# Editing a minibinder against a Halobacteriales cyclin

The target is a cyclin from Halobacteriales.

Target sequence: MYRASDHRAAADALASIEAAAEDLDLDEETASRAADLYLSHRPDADRSKPAVIATSLYVAGRTTGETRSQQRVAEVCDVSRFTIQQRYRDMLAAAGFETPGW

Starting binder sequence: SNNLSEAEKDRRAEAGAAALERAAKTDPTVAQLLADIRDLAGGEAGVKGMVKKARESSRSEFIRLMKKWFPDYSDENYSKVYDIILSA

Structure prediction before any mutation:
Amino acid sequence: MYRASDHRAAADALASIEAAAEDLDLDEETASRAADLYLSHRPDADRSKPAVIATSLYVAGRTTGETRSQQRVAEVCDVSRFTIQQRYRDMLAAAGFETPGW
Amino acid sequence: SNNLSEAEKDRRAEAGAAALERAAKTDPTVAQLLADIRDLAGGEAGVKGMVKKARESSRSEFIRLMKKWFPDYSDENYSKVYDIILSA
């Protein structure tokens, strides 16, 4: 079931992703990928929204070849780098991380 | 070195992995790297694979490889990891 408040909350998050992607100098493909990652991993609570936004941008860059450091993404998104470090593994794995052939 | 049996290579990989586990108890950066490898790069087999690769590589080659896959750790972080592995 889709509610007006859920739609508005998602739209606010997507606008934040667009703004942060611009600050990070990420292209449209990466910004779109970050939006898709956010929607797929949508937080259960508003308190987690900044963390999921930041992690989505970080992982999107990793998958498109536009890697930005966790520190730079954290600064732009106003979260700690540790927040991204705690969340990124599950999201990157789901997005298709290519492992070394060791 | 390269003439070691597969059993001996595995034993060395286990020793290196154990040394990293011991280091992780007091070094959060080592703990974070091991978590990254376990979750993203093949679990315990991935940790052993990294150990084997380090033993086959120079320090600079190991650092370059690891920064490609896990770029948010410093050269100094990986140099320490390399030393732990090679000393095990």
């Amino acid at each position: 079931m889709y509610r007006a408040s859920d739609h508005r909350a998602a739209a606010d998050a997507l606008a934040s992703i667009e703004a942060a992607a611009e600050d990070l100098d990420l292209d449209e493909e990466t910004a779109s990928r970050a939006a898709d990652l956010y929607l797929s991993h949508r937080p259960d609570a508003d308190r987690s929204k900044p963390a999921v936004i930041a992690t989505s941008l970080y992982v999107a860059g990793r998958t498109t070849g536009e890697t930005r450091s966790q520190q730079r993404v954290a600064e732009v998104c106003d979260v700690s780098r540790f927040t991204i470090q705690q969340r990124y593994r599950d999201m990157l794995a789901a997005a298709g991380f290519e492992t070394p052939g060791w | 070195s390269n003439n070691l049996s597969e059993a001996e290579k595995d034993r060395r990989a286990e020793a290196g992995a154990a040394a990293l586990e011991r280091a992780a108890k007091t070094d959060p950066t080592v703990a974070q790297l091991l978590a990254d490898i376990r979750d993203l790069a093949g679990g315990e087999a991935g940790v052993k694979g990294m150990v084997k690769k380090a033993r086959e590589s120079s320090r600079s080659e190991f650092i370059r490889l690891m920064k490609k896959w896990f770029p948010d750790y410093s050269d100094e972080n990986y140099s320490k990891v390399y030393d732990i592995i090679l000393s095990a």

No experiment stands behind the structures or binding outcomes described here; all are computed predictions.

Round 1. Provided D39→M, D72→E and Y73→L are present, the binder's hold on the target is predicted to loosen. In the starting binder, D39 on helix 2 forms a salt bridge with target R89, loop residue D72 hydrogen-bonds to target Y58 and the Q70 backbone, and Y73 grazes target Q85. The variant cannot be placed reliably, but methionine gives up the charge pair, and glutamate may overreach the hydrogen bonds. The starting design remains the running best.

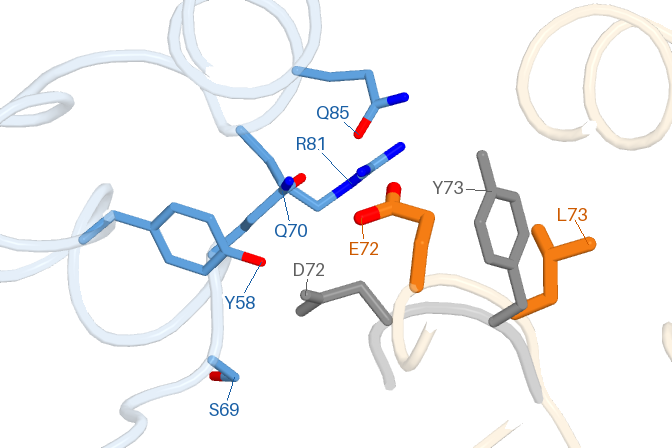
D72→E and Y73→L, overlaid on the earlier pose near target Y58, Q70 and Q85, with old side chains gray, new ones orange and target residues blue. Here and below, any dashes link polar atoms that lie close in one sampled model; the text goes by what most predictions agree on, which may be fewer bonds.

Round 2. Predicted binding to the target under G49→A, M50→L and R64→E is impaired. On binder helix 3, M50 rests against target W102 and G49 brushes it, while R64 on helix 4 has no lasting target contact. No convincing complex emerges, so we cannot separate altered packing at the tryptophan from the charge reversal. The edits are dropped.

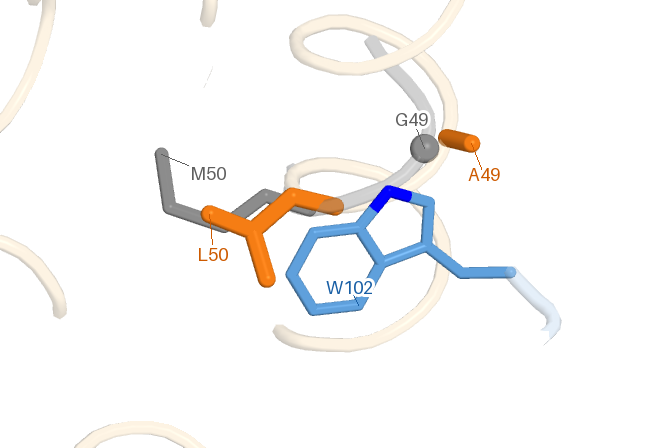
M50→L and G49→A, overlaid on the earlier pose beside target W102.

Round 3. Under D39→V, A41→G and Y73→F, modelled binding to the target is better. Binder V39 gives up the salt bridge but still lies against target R89. Where A41 touched target P100, G41 makes a backbone hydrogen bond to target W102, and F73 skims target Q85 just as the tyrosine did. Binder Q32, I37 and F70 also pick up contacts with target F82, W102 and P100, respectively. Removing the methyl at 41 may let the tryptophan settle closer, though no edit can be credited alone. All three carry forward.

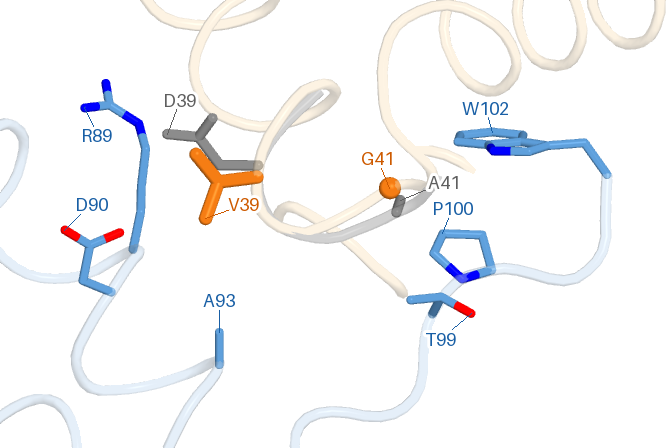
D39→V and A41→G, with target R89, P100 and W102.

Round 4. According to the prediction, M50→L, N77→E and I85→V make the binder worse at holding the target. Of these binder positions, only M50 has a steady partner, target W102; the other two sit on helix 5. The variant's placement is uncertain. Branched leucine might fit the ring less well, or the smaller valine might loosen the binder's own packing. The running best stands.

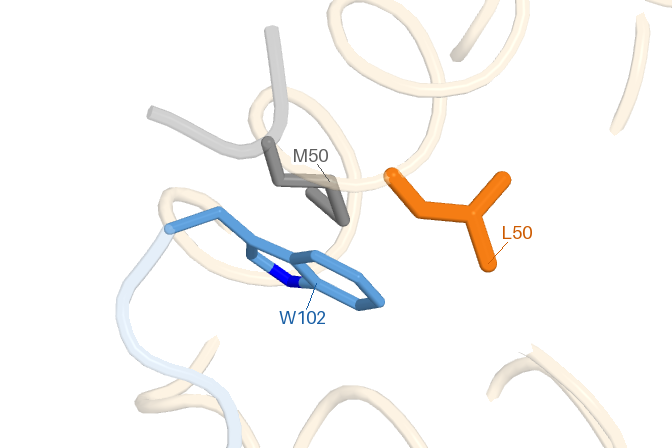
M50→L beside target W102.

Round 5. The binder carrying I37→N, L40→D and L65→W is predicted to underperform the running best by a wide margin. Binder L40 nestles among target Y88, R89, L92, A93 and F97, while I37 and L65 lean on target W102. With no dependable pose for the variant, the likely explanation is the cost of putting polar and charged groups into largely nonpolar surroundings, perhaps with crowding from W65. None is kept.

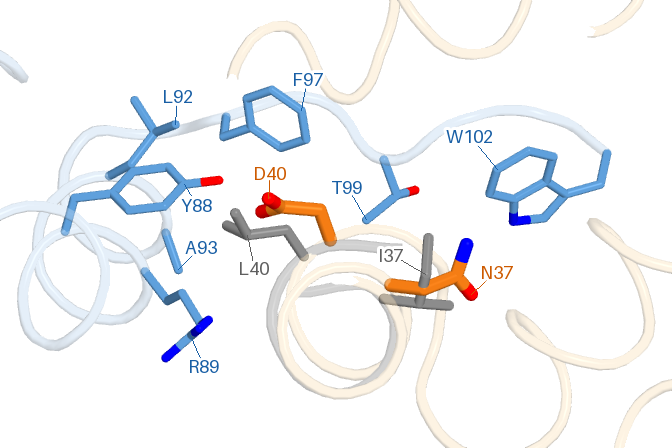
L40→D and I37→N, overlaid on the earlier pose among target Y88, L92, F97 and W102.

Round 6. Provided A17→V and N77→E are present, the binder's hold on the target is expected to tighten. Neither binder position, on helices 1 and 5, touches the target steadily before or after, so the contacts do not explain the gain. An effect on the binder's own fold or charge is possible. Both edits join the running best.

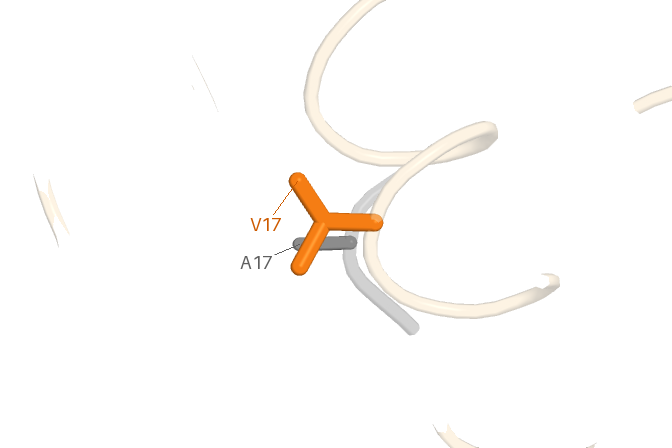
A17→V, with no target residue near enough to draw.

Round 7. Computed binding under D36→E, L40→R and F73→N is severely impaired. Binder D36 hydrogen-bonds to target Q85 and Y88 and pairs with the charge of target R89, an arrangement that an extra methylene could upset. Arginine at 40 brings a long, charged chain to leucine's hydrophobic site, whereas F73 has only a glancing contact to lose. These are inferences, since the variant finds no clear binding mode. It is set aside.

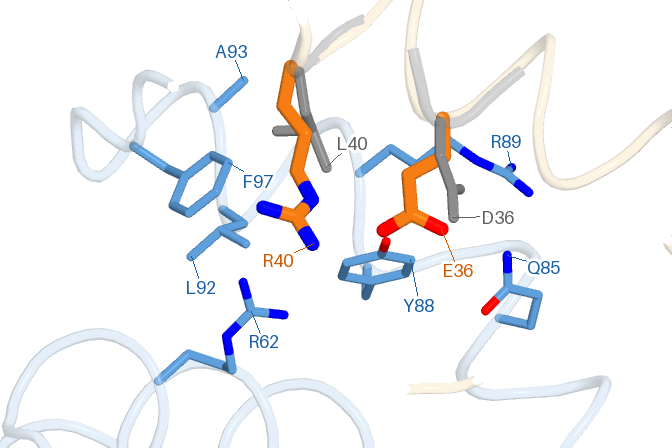
L40→R and D36→E, overlaid on the earlier pose near target Q85, Y88, R89 and F97.

Round 8. Under L40→V, G41→K and K53→E, predicted binding is far worse. In the running best, binder L40 fills its hydrophobic site, the G41 backbone bonds to target W102, and K53 lies against that same tryptophan. The new contacts cannot be assigned, but valine may fall short, lysine at 41 may crowd the ring, and glutamate is generally a poorer partner than lysine for an aromatic face. Nothing carries forward.

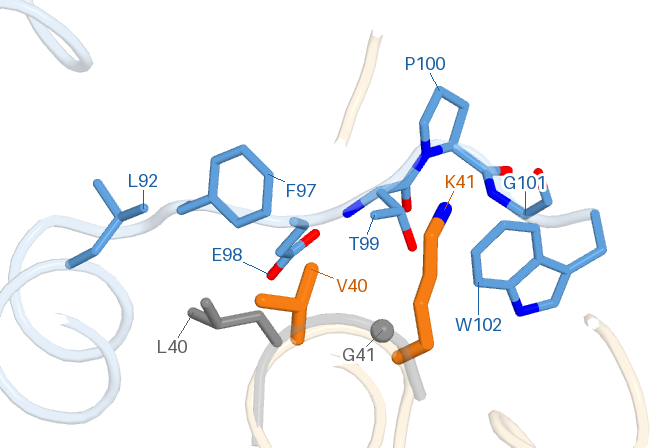
L40→V and G41→K, overlaid on the earlier pose near target L92, F97, P100 and W102.

Round 9. According to the prediction, V39→W, L40→I and G46→I make the binder much worse at holding the target. Binder G46 makes a backbone hydrogen bond to target W102, a close approach that a branched side chain could block. Tryptophan adds bulk where V39 meets target R89, and isoleucine keeps the hydrophobicity of L40 but changes its shape. Poor steric fit is plausible, although no trustworthy pose confirms it. The running best is unchanged.

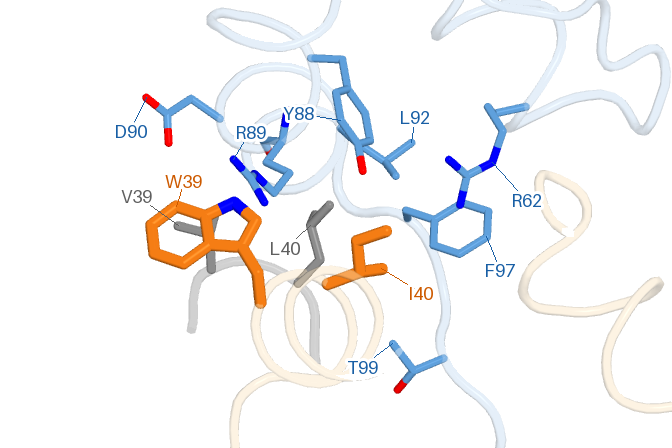
L40→I and V39→W, with target Y88, R89, L92 and F97.

Round 10. Carrying A35→G, G41→M and F70→H, the binder falls far below the running best in modelled binding. Beforehand, binder A35 touches target R89, while G41 and F70 both engage target W102; afterwards the interface is ill defined. Glycine at 35 could weaken helix 2, histidine offers a more polar ring, and methionine, like lysine before it, may be too large for position 41. The set is discarded.

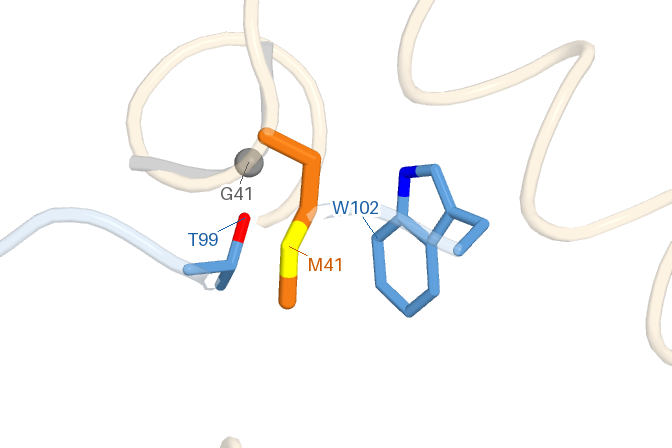
G41→M, overlaid on the earlier pose beside target T99 and W102.

Round 11. Provided N3→G, G49→A and M50→L are present, the binder's hold is predicted to tighten. Binder position 3 stays without a steady partner, A49 brushes target W102 as glycine did, and L50 touches it less than methionine did. Binder G41 and G46 lose their backbone bonds to that tryptophan, while Q32 gains a hydrogen bond to target R89. This trade does not obviously explain the gain. Because the helix 3 edits are tolerated here, R64→E and I85→V become likelier culprits in rounds 2 and 4, though the backgrounds differ. This variant becomes the running best.

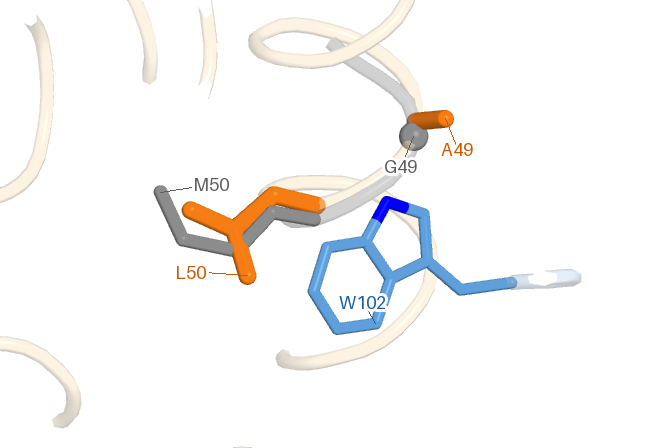
M50→L and G49→A beside target W102.

Round 12. Predicted binding under D36→E, V39→S and F70→L is greatly impaired. The edits again lengthen binder D36 within its network of target Q85, Y88 and R89, shrink the side chain that V39 lays against target R89, and remove the F70 ring from beside target W102. Any of these could matter, and the variant has no settled pose to distinguish them. They are left behind.

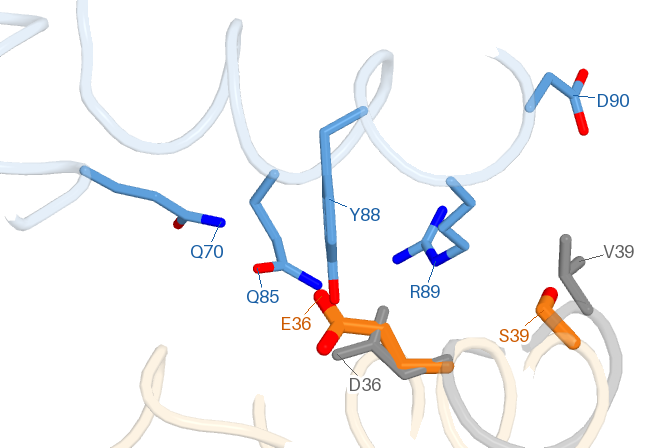
D36→E and V39→S, overlaid on the earlier pose near target Q85, Y88 and R89.

Round 13. Under A49→G, L50→M and W69→Y, computed binding is essentially unaffected. Binder M50 again presses on target W102, and G41 and G46 recover their backbone bonds to it, while K53 and position 69 lose touch with it. Y69 keeps the backbone hydrogen bond to target R62 and the packing against target F97 and P100. Gains and losses may cancel, suggesting more than one way to hold the target's tryptophan. The running best stays as it is.

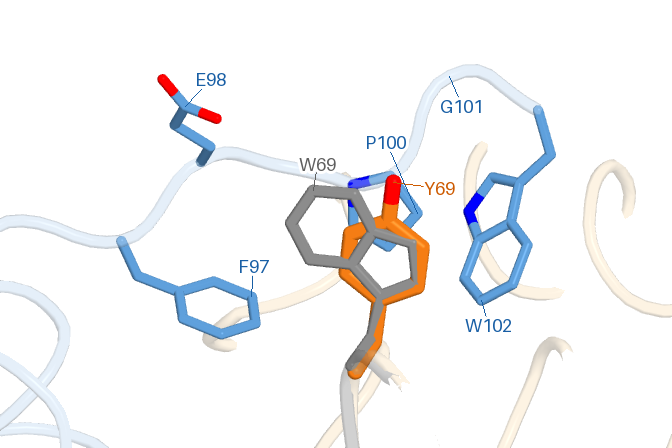
W69→Y, with target F97, P100 and W102.

Round 14. According to the prediction, D10→E and S60→E make the binder far worse at holding the target. Neither binder residue, on helices 1 and 4, has a steady target contact, yet the variant can no longer be placed with confidence. The contacts offer no explanation, and neither edit is kept.

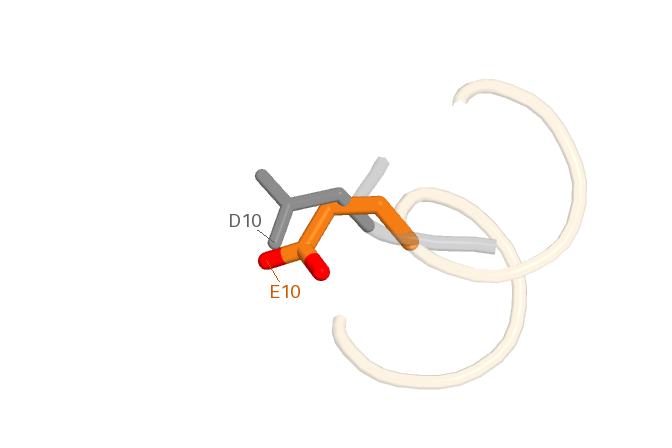
D10→E, with no target residue close enough to appear.

Round 15. The binder carrying Q32→R, L40→A and W69→N is expected to bind much less well than the running best. Binder Q32 touches target Q85 and hydrogen-bonds to target R89, so arginine there could bring like charges together. Alanine would leave much of the L40 site empty, and asparagine is unlikely to cover target F97, P100 and W102 as W69 does. No reliable complex is available to check these ideas, and the edits are dropped.

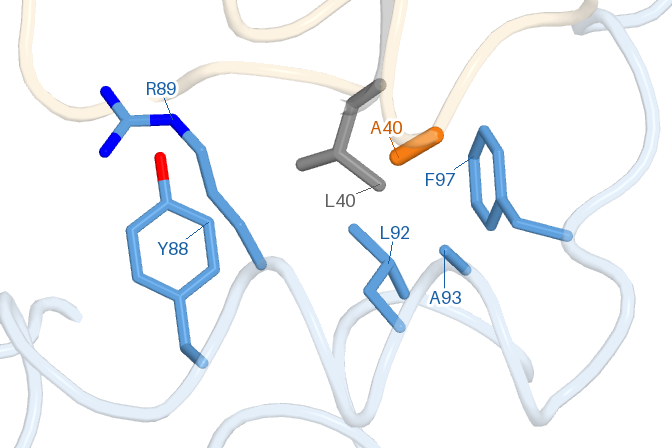
L40→A among target Y88, R89, L92, A93 and F97.

Round 16. Provided L40→V, K53→E and F73→Y are present, the binder's modelled hold loosens. Binder V40 still reaches target R89, L92 and A93 but loses Y88 and F97, as one might expect of a shorter side chain. Binder positions 37, 53 and 70 lose their packing with target W102, although G41 regains its backbone bond there and W69 picks up target T99. Y73 still only skims target Q85. The larger drop in round 8, which shares two edits, hints that G41→K added a penalty, albeit in another background. The running best is retained.

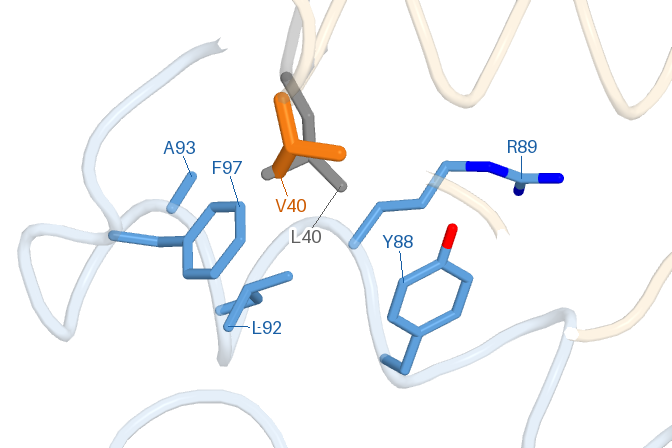
L40→V among target Y88, R89, L92, A93 and F97.

Round 17. Predicted binding under D36→L, G46→A and L50→Q is sharply impaired. Leucine cannot make the hydrogen bonds or salt bridge that binder D36 forms with target Q85, Y88 and R89. Binder G46 and L50 only graze target W102, which makes the lost aspartate the leading suspect, though the edits are not separated and the new pose is uncertain. None is adopted.

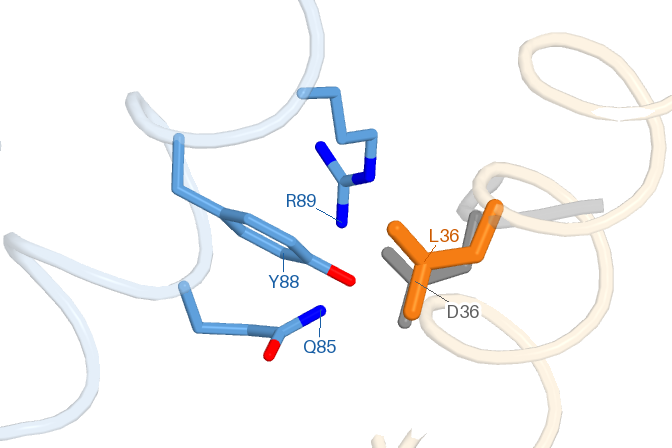
D36→L, overlaid on the earlier pose near target Q85, Y88 and R89.

The overall best is the round 11 design, carrying N3→G, A17→V, D39→V, A41→G, G49→A, M50→L, Y73→F and N77→E. It is predicted to bind far better than the start, and its interface is modelled with confidence.

Final binder sequence: SNGLSEAEKDRRAEAGVAALERAAKTDPTVAQLLADIRVLGGGEAGVKALVKKARESSRSEFIRLMKKWFPDFSDEEYSKVYDIILSA

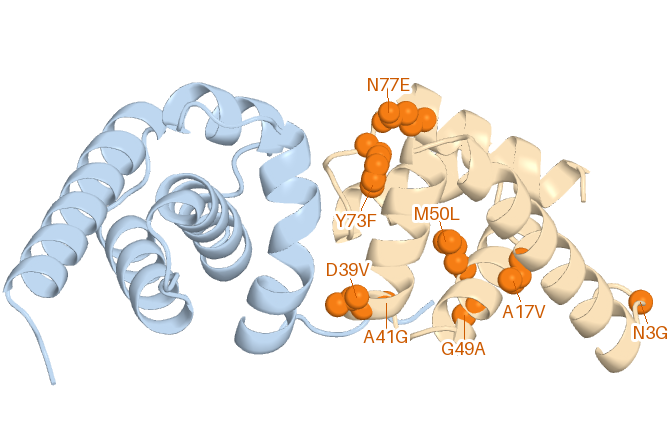
The whole final complex, with the target pale blue, the binder pale orange and side chains that differ from the start as orange spheres.

Every round changes several residues, so what this target wants at any one position is an inference. On binder helix 2, the predictions favor leucine at 40, reaching the patch of target Y88, R89, L92, A93 and F97, and aspartate at 36, bonding to target Q85, Y88 and R89. Binder Q32, A35 and V39 surround that same arginine, and a second acid at 39 appears dispensable.

They also favor mostly nonpolar packing around target W102, supplied by binder I37, K53, M66, W69 and F70, with glycine nearby at 41 and 46. Binder position 69 suits an aromatic ring, tryptophan or apparently tyrosine, against target F97 and P100, while 50 accepts leucine or methionine. In the binder's loop, P71 meets target R62, and D72 bonds to target Y58 and the Q70 backbone.

In the binder, the predictions argue against shortening, reshaping or charging L40, lengthening or neutralizing D36, adding bulk at 41 or 46, reversing the charge at 53, and removing the aromatic bulk at 69 or 70. They also caution against assuming that edits outside the interface are harmless.